The site on this target, a response regulatory domain-containing protein from Azorhizobium, poses a problem of mixed chemistry. An exposed hydrophobic patch lies among aspartates, so a binder has to cover a greasy surface while accommodating the negative charges around it. All structures and binding effects described here were predicted by computation, and none was measured.

The target sequence: MASAAYRPDLSDASPTVLVAEDDAFLRLMIADALRDAGITVIEAATADEAFTALAAGLVVHAVFTDVRMPGSMDGVELRRRLGAHWPDLPVVVTSGDLDPTVAAQLPDFVAKPYDLETVVVLILDRLRG

The starting design, a 66-residue minibinder: NRRFERAYRRFEAYFFRKFGELIRRWRRRNPGASDEEYRRYYERVKRFYEQLERRFLRRLLRRARR

Here is the predicted structure of the unmutated complex.
Amino acid sequence: MASAAYRPDLSDASPTVLVAEDDAFLRLMIADALRDAGITVIEAATADEAFTALAAGLVVHAVFTDVRMPGSMDGVELRRRLGAHWPDLPVVVTSGDLDPTVAAQLPDFVAKPYDLETVVVLILDRLRG
Amino acid sequence: NRRFERAYRRFEAYFFRKFGELIRRWRRRNPGASDEEYRRYYERVKRFYEQLERRFLRRLLRRARR
């Protein structure tokens, strides 16, 4: 199991962020913005894809996930499972329609519509720990 | 040039679909919202898609140089 406590020095290696988003255009644009900031981006179209990759040993330093995606789990469930397996891994959740009481329980939540730059800054901040 | 126009029309179609979806969903969640609250949300959604448009166009220009 990959440990979220592993945090390489950013000056020595590019951090890796997993982006789970089923909207291919939005996924491309957020990945492009993160890559412009020096981040290595792994893209997933579903929460199932994201979880399977991490369970198979993919090492990432943060996750950015939408809530509503096709498949067996949504992004809230993905975040829950990631927290159980990798408690130190930052997981930022975004949604346009998540119940505010559920959103308030998430440590890092970004409501849609968001500013791409704000998301990049937030992710960079979480990568520093 | 024709490649650029096709790409832009795809963005435009995407924009209208997603913009409308976000607005309708917001209105369902906020039935008592004032005209001013609606306008602020509308402008936020518009700005969101304008930033996506700018980044998309910049990416297309980078690819056109290949």
């Amino acid at each position: 199991m990959a440990s979220a406590a592993y945090r390489p020095d950013l000056s020595d290696a590019s951090p890796t962020v997993l982006v789970a988003e089923d909207d291919a255009f939005l996924r491309l644009m957020i990945a492009d913005a993160l890559r412009d900031a020096g981040i290595t981006v792994i893209e997933a179209a579903t929460a199932d894809e994201a979880f399977t990759a991490l369970a198979a040993g993919l090492v990432v330093h943060a996750v950015f996930t939408d809530v509503r995606m096709p498949g067996s789990m949504d992004g809230v469930e993905l975040r829950r499972r990631l927290g159980a397996h990798w408690p130190d891994l930052p997981v930022v959740v975004t949604s346009g329609d998540l119940d505010p009481t559920v959103a308030a329980q998430l440590p890092d939540f970004v409501a849609k519509p968001y500013d791409l730059e704000t998301v990049v800054v937030l992710i960079l901040d979480r990568l520093r720990g | 040039n024709r490649r650029f126009e096709r790409a832009y029309r795809r963005f435009e179609a995407y924009f209208f679909r997603k913009f409308g979806e976000l607005i309708r969903r917001w209105r369902r969640r906020n039935p008592g919202a004032s005209d001013e609250e609606y306008r602020r949300y509308y402008e936020r959604v518009k700005r969101f898609y304008e930033q996506l448009e700018r980044r998309f166009l910049r990416r297309l220009l980078r690819r056109a140089r290949r």

The binder presented two helices. The first reached the target's Asp23, Phe25 and Asp97, while the second lay across its helical patch around Met29 and its loop around Pro113. Each candidate was built on, and compared with, the best design so far, the parent.

Following mutation of valine 45 to alanine, the binder was predicted to bind about as strongly as before. Val45, on the second helix, had packed against the target's Pro113, which alanine only grazed. That contact seemed dispensable, but the parent was retained.

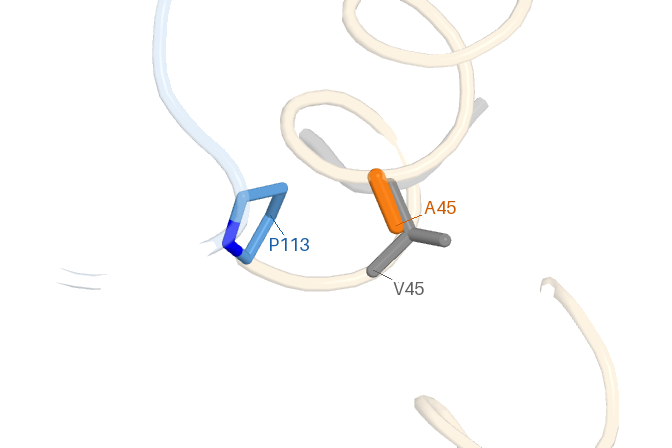
Valine 45 to alanine beside the target's Pro113, with the old side chain gray, the new one orange and target residues blue. These views use one predicted model apiece and draw its polar contacts as dashes; some don't hold up in repeat predictions, and the text doesn't count them.

Tyrosine 14 to histidine, phenylalanine 15 to methionine and arginine 59 to tyrosine were together computed to be favorable. On the first helix, His14 preserved the tyrosine's hydrogen bond to the target's Asp23 and its packing on Asp23 and Phe25, while Met15 reached Phe25, which Phe15 had not steadily done. On the second, Tyr59 gave up a salt bridge to the target's Asp32 but extended its packing from Leu28 to Met29. Fuller hydrophobic coverage may explain the gain, though no single mutation can be credited. All three were carried forward.

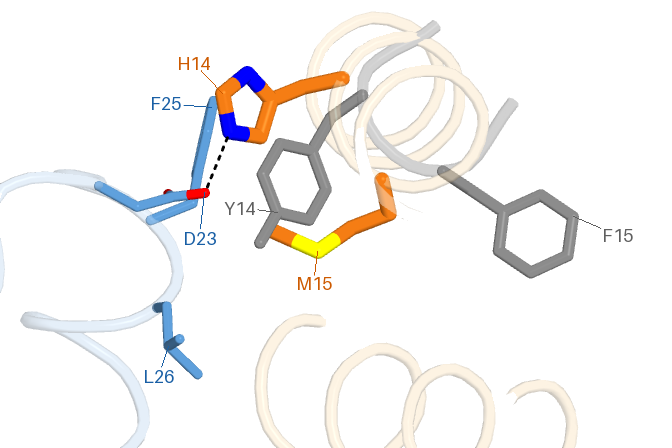
Tyrosine 14 to histidine and phenylalanine 15 to methionine, with the target's Asp23, Phe25 and Leu26.

For arginine 62 to asparagine, predicted binding held steady. This position, late in the second helix, lost its salt bridge to the target's Asp32, but the binder's Arg58 formed one instead and probably compensated. The parent stayed.

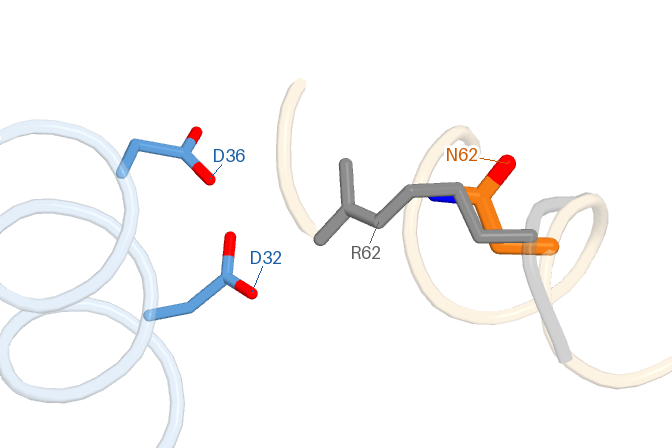
Arginine 62 to asparagine, with the target's Asp32 and Asp36.

Introduced together, arginine 29 to leucine, arginine 44 to lysine and arginine 47 to lysine left the modelled affinity conserved. Leu29 lost the arginine's packing on the target's Asp97, Lys44 largely withdrew from the target's Pro113, and position 47 had no stable contact either way. The set was not adopted.

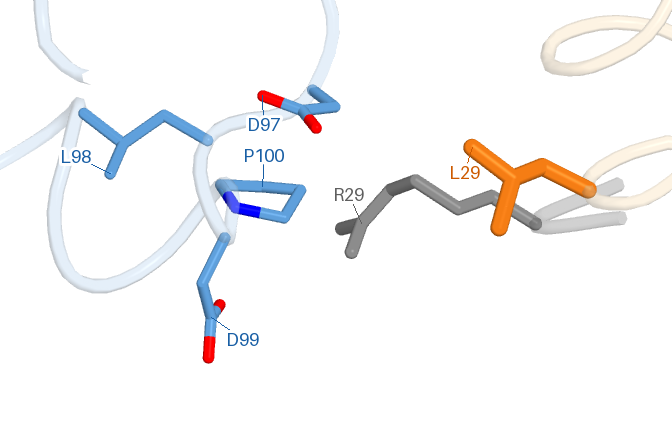
Arginine 29 to leucine, with the target's Asp97, Leu98, Asp99 and Pro100.

Given arginine 29 to alanine alone, the candidate was expected to equal the parent, which remained in place. Contact with the target's Asp97 again disappeared, suggesting that this first-helix arginine contributed little.

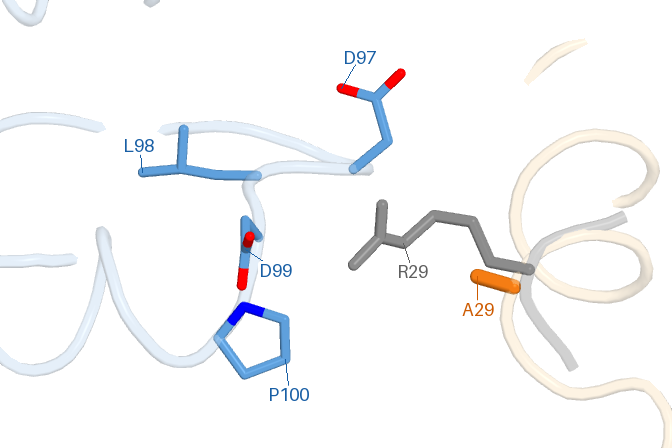
Arginine 29 to alanine, with the target's Asp97 through Pro100.

Following arginine 55 to tyrosine, the binder was predicted to bind far more weakly. From the second helix, Arg55 had packed on the target's Met29, Asp32 and Ala33 and formed salt bridges with Asp32, Asp36 and Glu117. Tyrosine kept the packing and even reached Leu116, but a neutral ring cannot pair with carboxylates as guanidinium does. Lost charge was the likely cause, and a new bridge from the binder's Arg58 to Asp32 did not rescue the candidate.

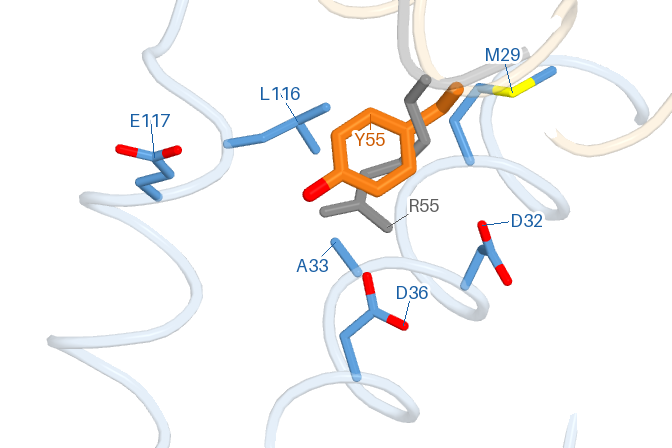
Arginine 55 to tyrosine, with the target's Met29, Asp32, Ala33, Asp36, Leu116 and Glu117.

Leucine 22 to isoleucine had essentially no computed effect and was not kept. This first-helix leucine only brushed the target's Gly96 and Pro113, and isoleucine made no stable contact, so there was little to lose.

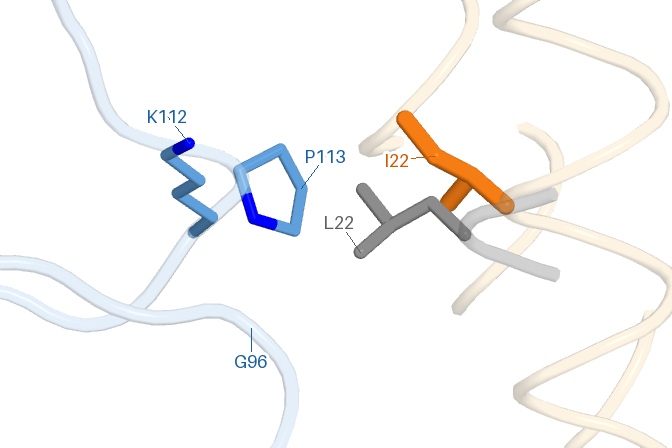
Leucine 22 to isoleucine, with the target's Gly96, Lys112 and Pro113.

For arginine 55 to asparagine, predicted binding was much lower. The complex could not be modelled with confidence, so the new contacts are unknown. A short, neutral amide presumably offered neither the reach nor the charge to engage the target's acidic cluster, and Arg55 stayed.

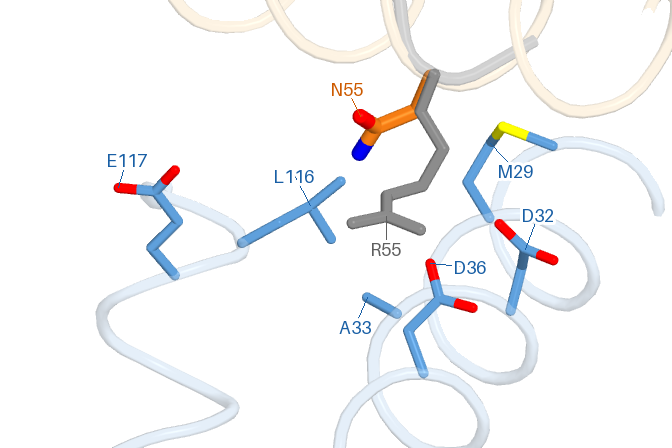
Arginine 55 to asparagine, with the target's Met29, Asp32, Asp36 and Glu117 among the surrounding residues.

Introduced into the binder, leucine 22 to methionine improved the predicted affinity. Where leucine had hardly reached the target, methionine packed against its Lys112 and Pro113, and the binder's Lys18 also settled against the target's Asp23. A longer, unbranched side chain apparently spanned a gap that neither leucine nor isoleucine could. This candidate became the parent.

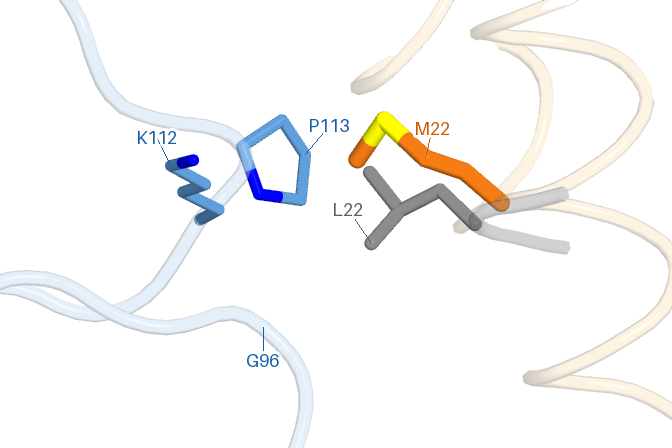
Leucine 22 to methionine, with the target's Gly96, Lys112 and Pro113.

Given leucine 52 to isoleucine, arginine 55 to proline and phenylalanine 56 to leucine, the candidate was expected to fall short of the parent. On the target, Ile52 added Phe25 to its contacts with Leu26 and Met29, Leu56 traded Met29 for Leu28, and Pro55 lost all the arginine's salt bridges. Proline also tends to disrupt a helix. It was a plausible culprit, but the three effects could not be separated, and none of the mutations was kept.

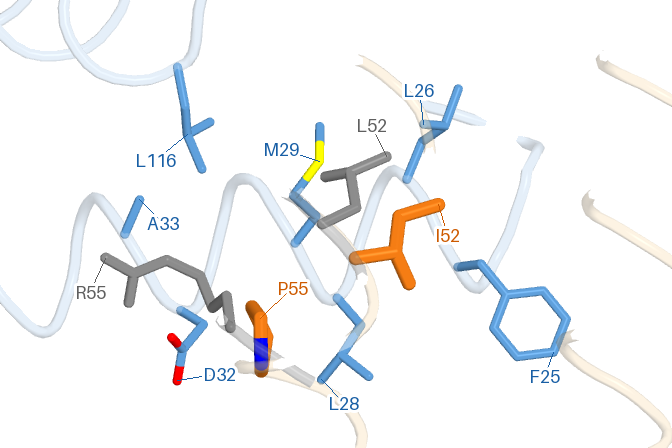
Arginine 55 to proline and leucine 52 to isoleucine, with target residues including Phe25, Leu26, Met29 and Asp32.

Following tyrosine 41 to lysine, predicted binding was about as strong as before. The second-helix tyrosine had rested on the target's Pro113, whereas lysine only skimmed Lys112 and Pro113. The binder's Arg44 also lost its packing there, while its Gln51 gained a hydrogen bond to the backbone of the target's Tyr114. These shifts may have offset one another, and the parent stayed.

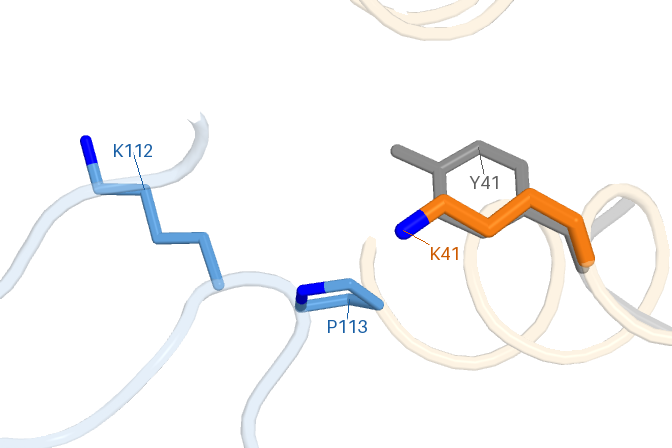
Tyrosine 41 to lysine, with the target's Lys112 and Pro113.

Arginine 25 to lysine was computed to be neutral and was not adopted. Both side chains packed on the target's Asp97 from the first helix. Lysine added a salt bridge to it, but like arginine sat near the target's Arg68, whose positive charge may have limited any benefit.

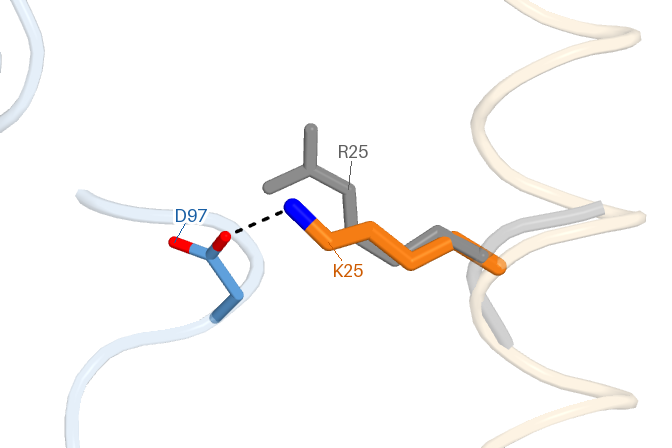
Arginine 25 to lysine, with the target's Asp97.

For lysine 18 to asparagine, modelled binding was steady. Packing and a salt bridge with the target's Asp23 gave way to a hydrogen bond, suggesting that a neutral donor sufficed here. The parent kept its lysine.

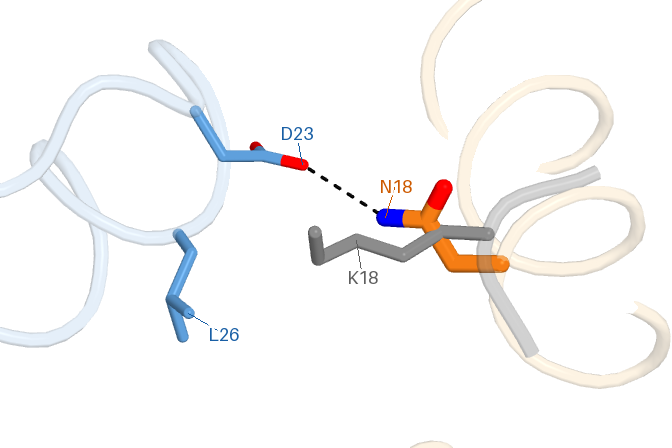
Lysine 18 to asparagine, with the target's Asp23 and Leu26.

On introducing arginine 44 to histidine, the predicted affinity was conserved. Histidine still packed on the target's Pro113 but lost the hydrogen bond to its backbone, which seemed to matter little. The parent was unchanged.

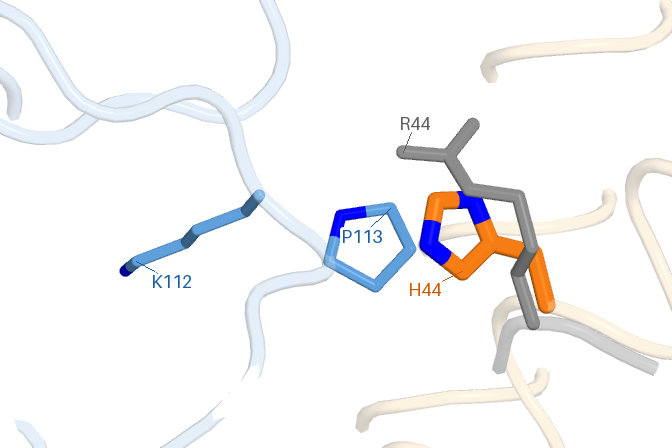
Arginine 44 to histidine, with the target's Lys112 and Pro113.

Given valine 45 to alanine, now in the current parent, the candidate was expected to surpass it. Alanine again all but lost contact with the target's Pro113. Elsewhere, the binder's Phe11 gained the target's Met29, and its Gln51 switched a hydrogen bond from the target's Asp115 to the Tyr114 backbone, while the binder's Met15 and Lys18 lost packing. The contacts do not clearly explain the gain. Since the same mutation had been neutral earlier, perhaps the smaller side chain let the helices reseat only once other mutations were present. It was carried forward.

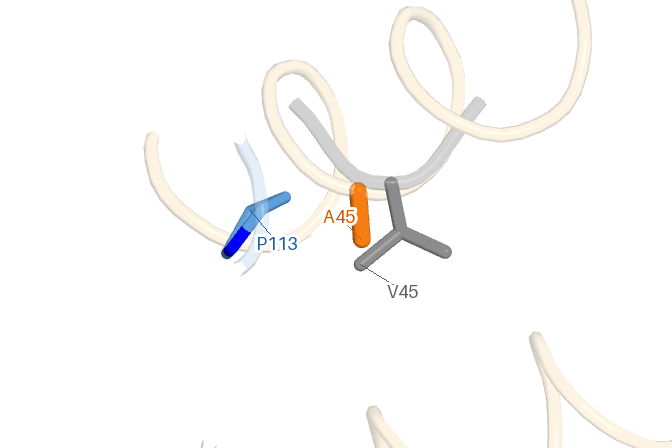
Valine 45 to alanine, with the target's Pro113.

Following phenylalanine 56 to isoleucine, the binder was predicted to bind more weakly. Phe56 had covered the target's Met29, whereas isoleucine moved to Phe25 and Leu28, much as leucine had. The binder's Phe11 also lost Met29, although its Phe48 gained it. The broad aromatic ring probably fitted this patch better than a branched aliphatic chain, and it was retained.

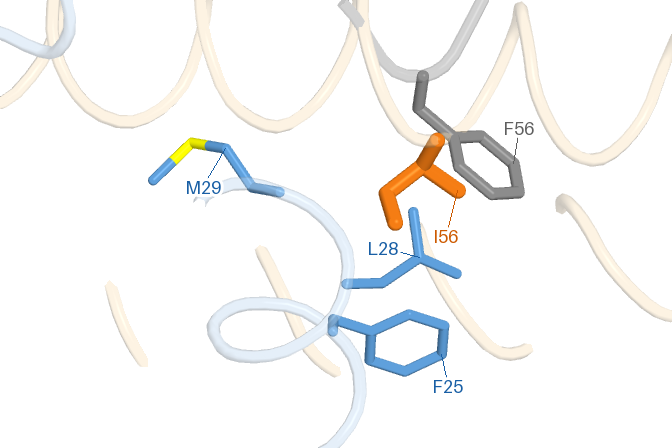
Phenylalanine 56 to isoleucine, with the target's Phe25, Leu28 and Met29.

Phenylalanine 4 to valine made no appreciable difference to predicted binding and was not kept. Neither residue, near the start of the first helix, made a lasting contact with the target.

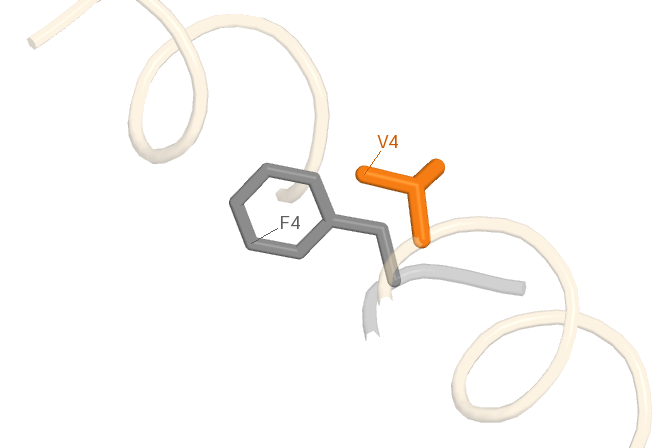
Phenylalanine 4 to valine, with no target residue close enough to be drawn.

For arginine 44 to alanine, computed binding was again steady, and the parent stayed. The backbone hydrogen bond and nearly all the packing with the target's Pro113 were lost, which, alongside the lysine and histidine results, marked this position as tolerant.

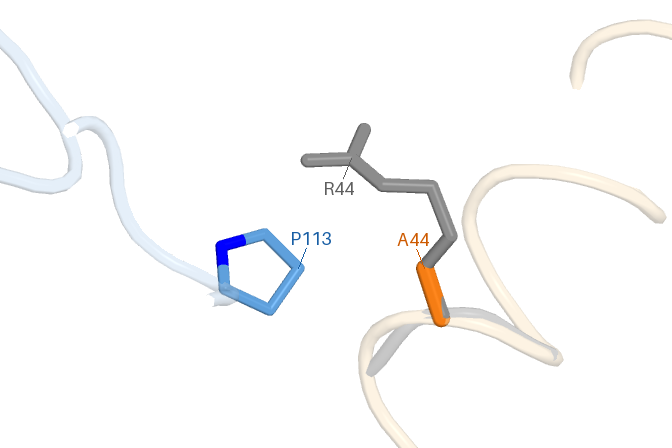
Arginine 44 to alanine, with the target's Pro113.

The best design overall carried His14, Met15, Met22, Ala45 and Tyr59. It was predicted to bind far better than the starting design, with a confidently modelled interface.

Its sequence: NRRFERAYRRFEAHMFRKFGEMIRRWRRRNPGASDEEYRRYYERAKRFYEQLERRFLRYLLRRARR

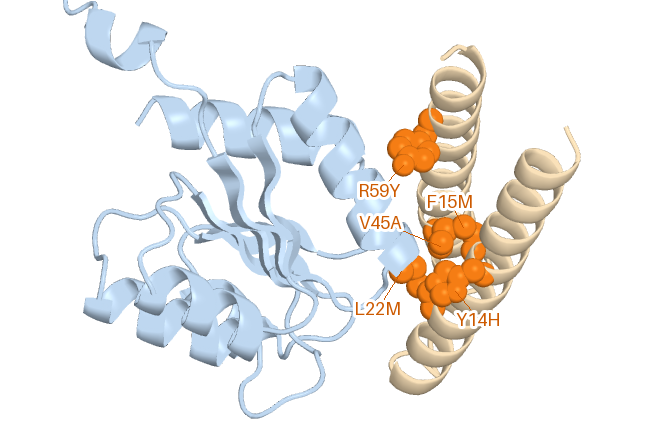
The final complex, with the target pale blue, the binder pale orange and the side chains that differ from the start as orange spheres.

For this target, the predictions favor a long, positively charged side chain at binder position 55, where arginine pairs with the target's Asp32 and Asp36, amid hydrophobic cover for the target's Phe25, Leu26, Leu28 and Met29. That cover came from the binder's Phe11, His14, Leu52, Phe56 and Tyr59, with an aromatic ring preferred at 56 and His14 also hydrogen bonding to the target's Asp23. Against the target's Pro113 loop, they favor a long, flexible hydrophobe at 22 and, in that setting, a small residue at 45. The binder's Phe48 packed on this loop and its Gln51 bonded to the backbone, though neither was varied. Binder positions 4, 18, 25, 29, 41, 44, 47 and 62 tolerated the replacements tried. The changes to avoid, by these predictions, are removing the charge at 55 and exchanging the ring at 56 for a branched aliphatic side chain.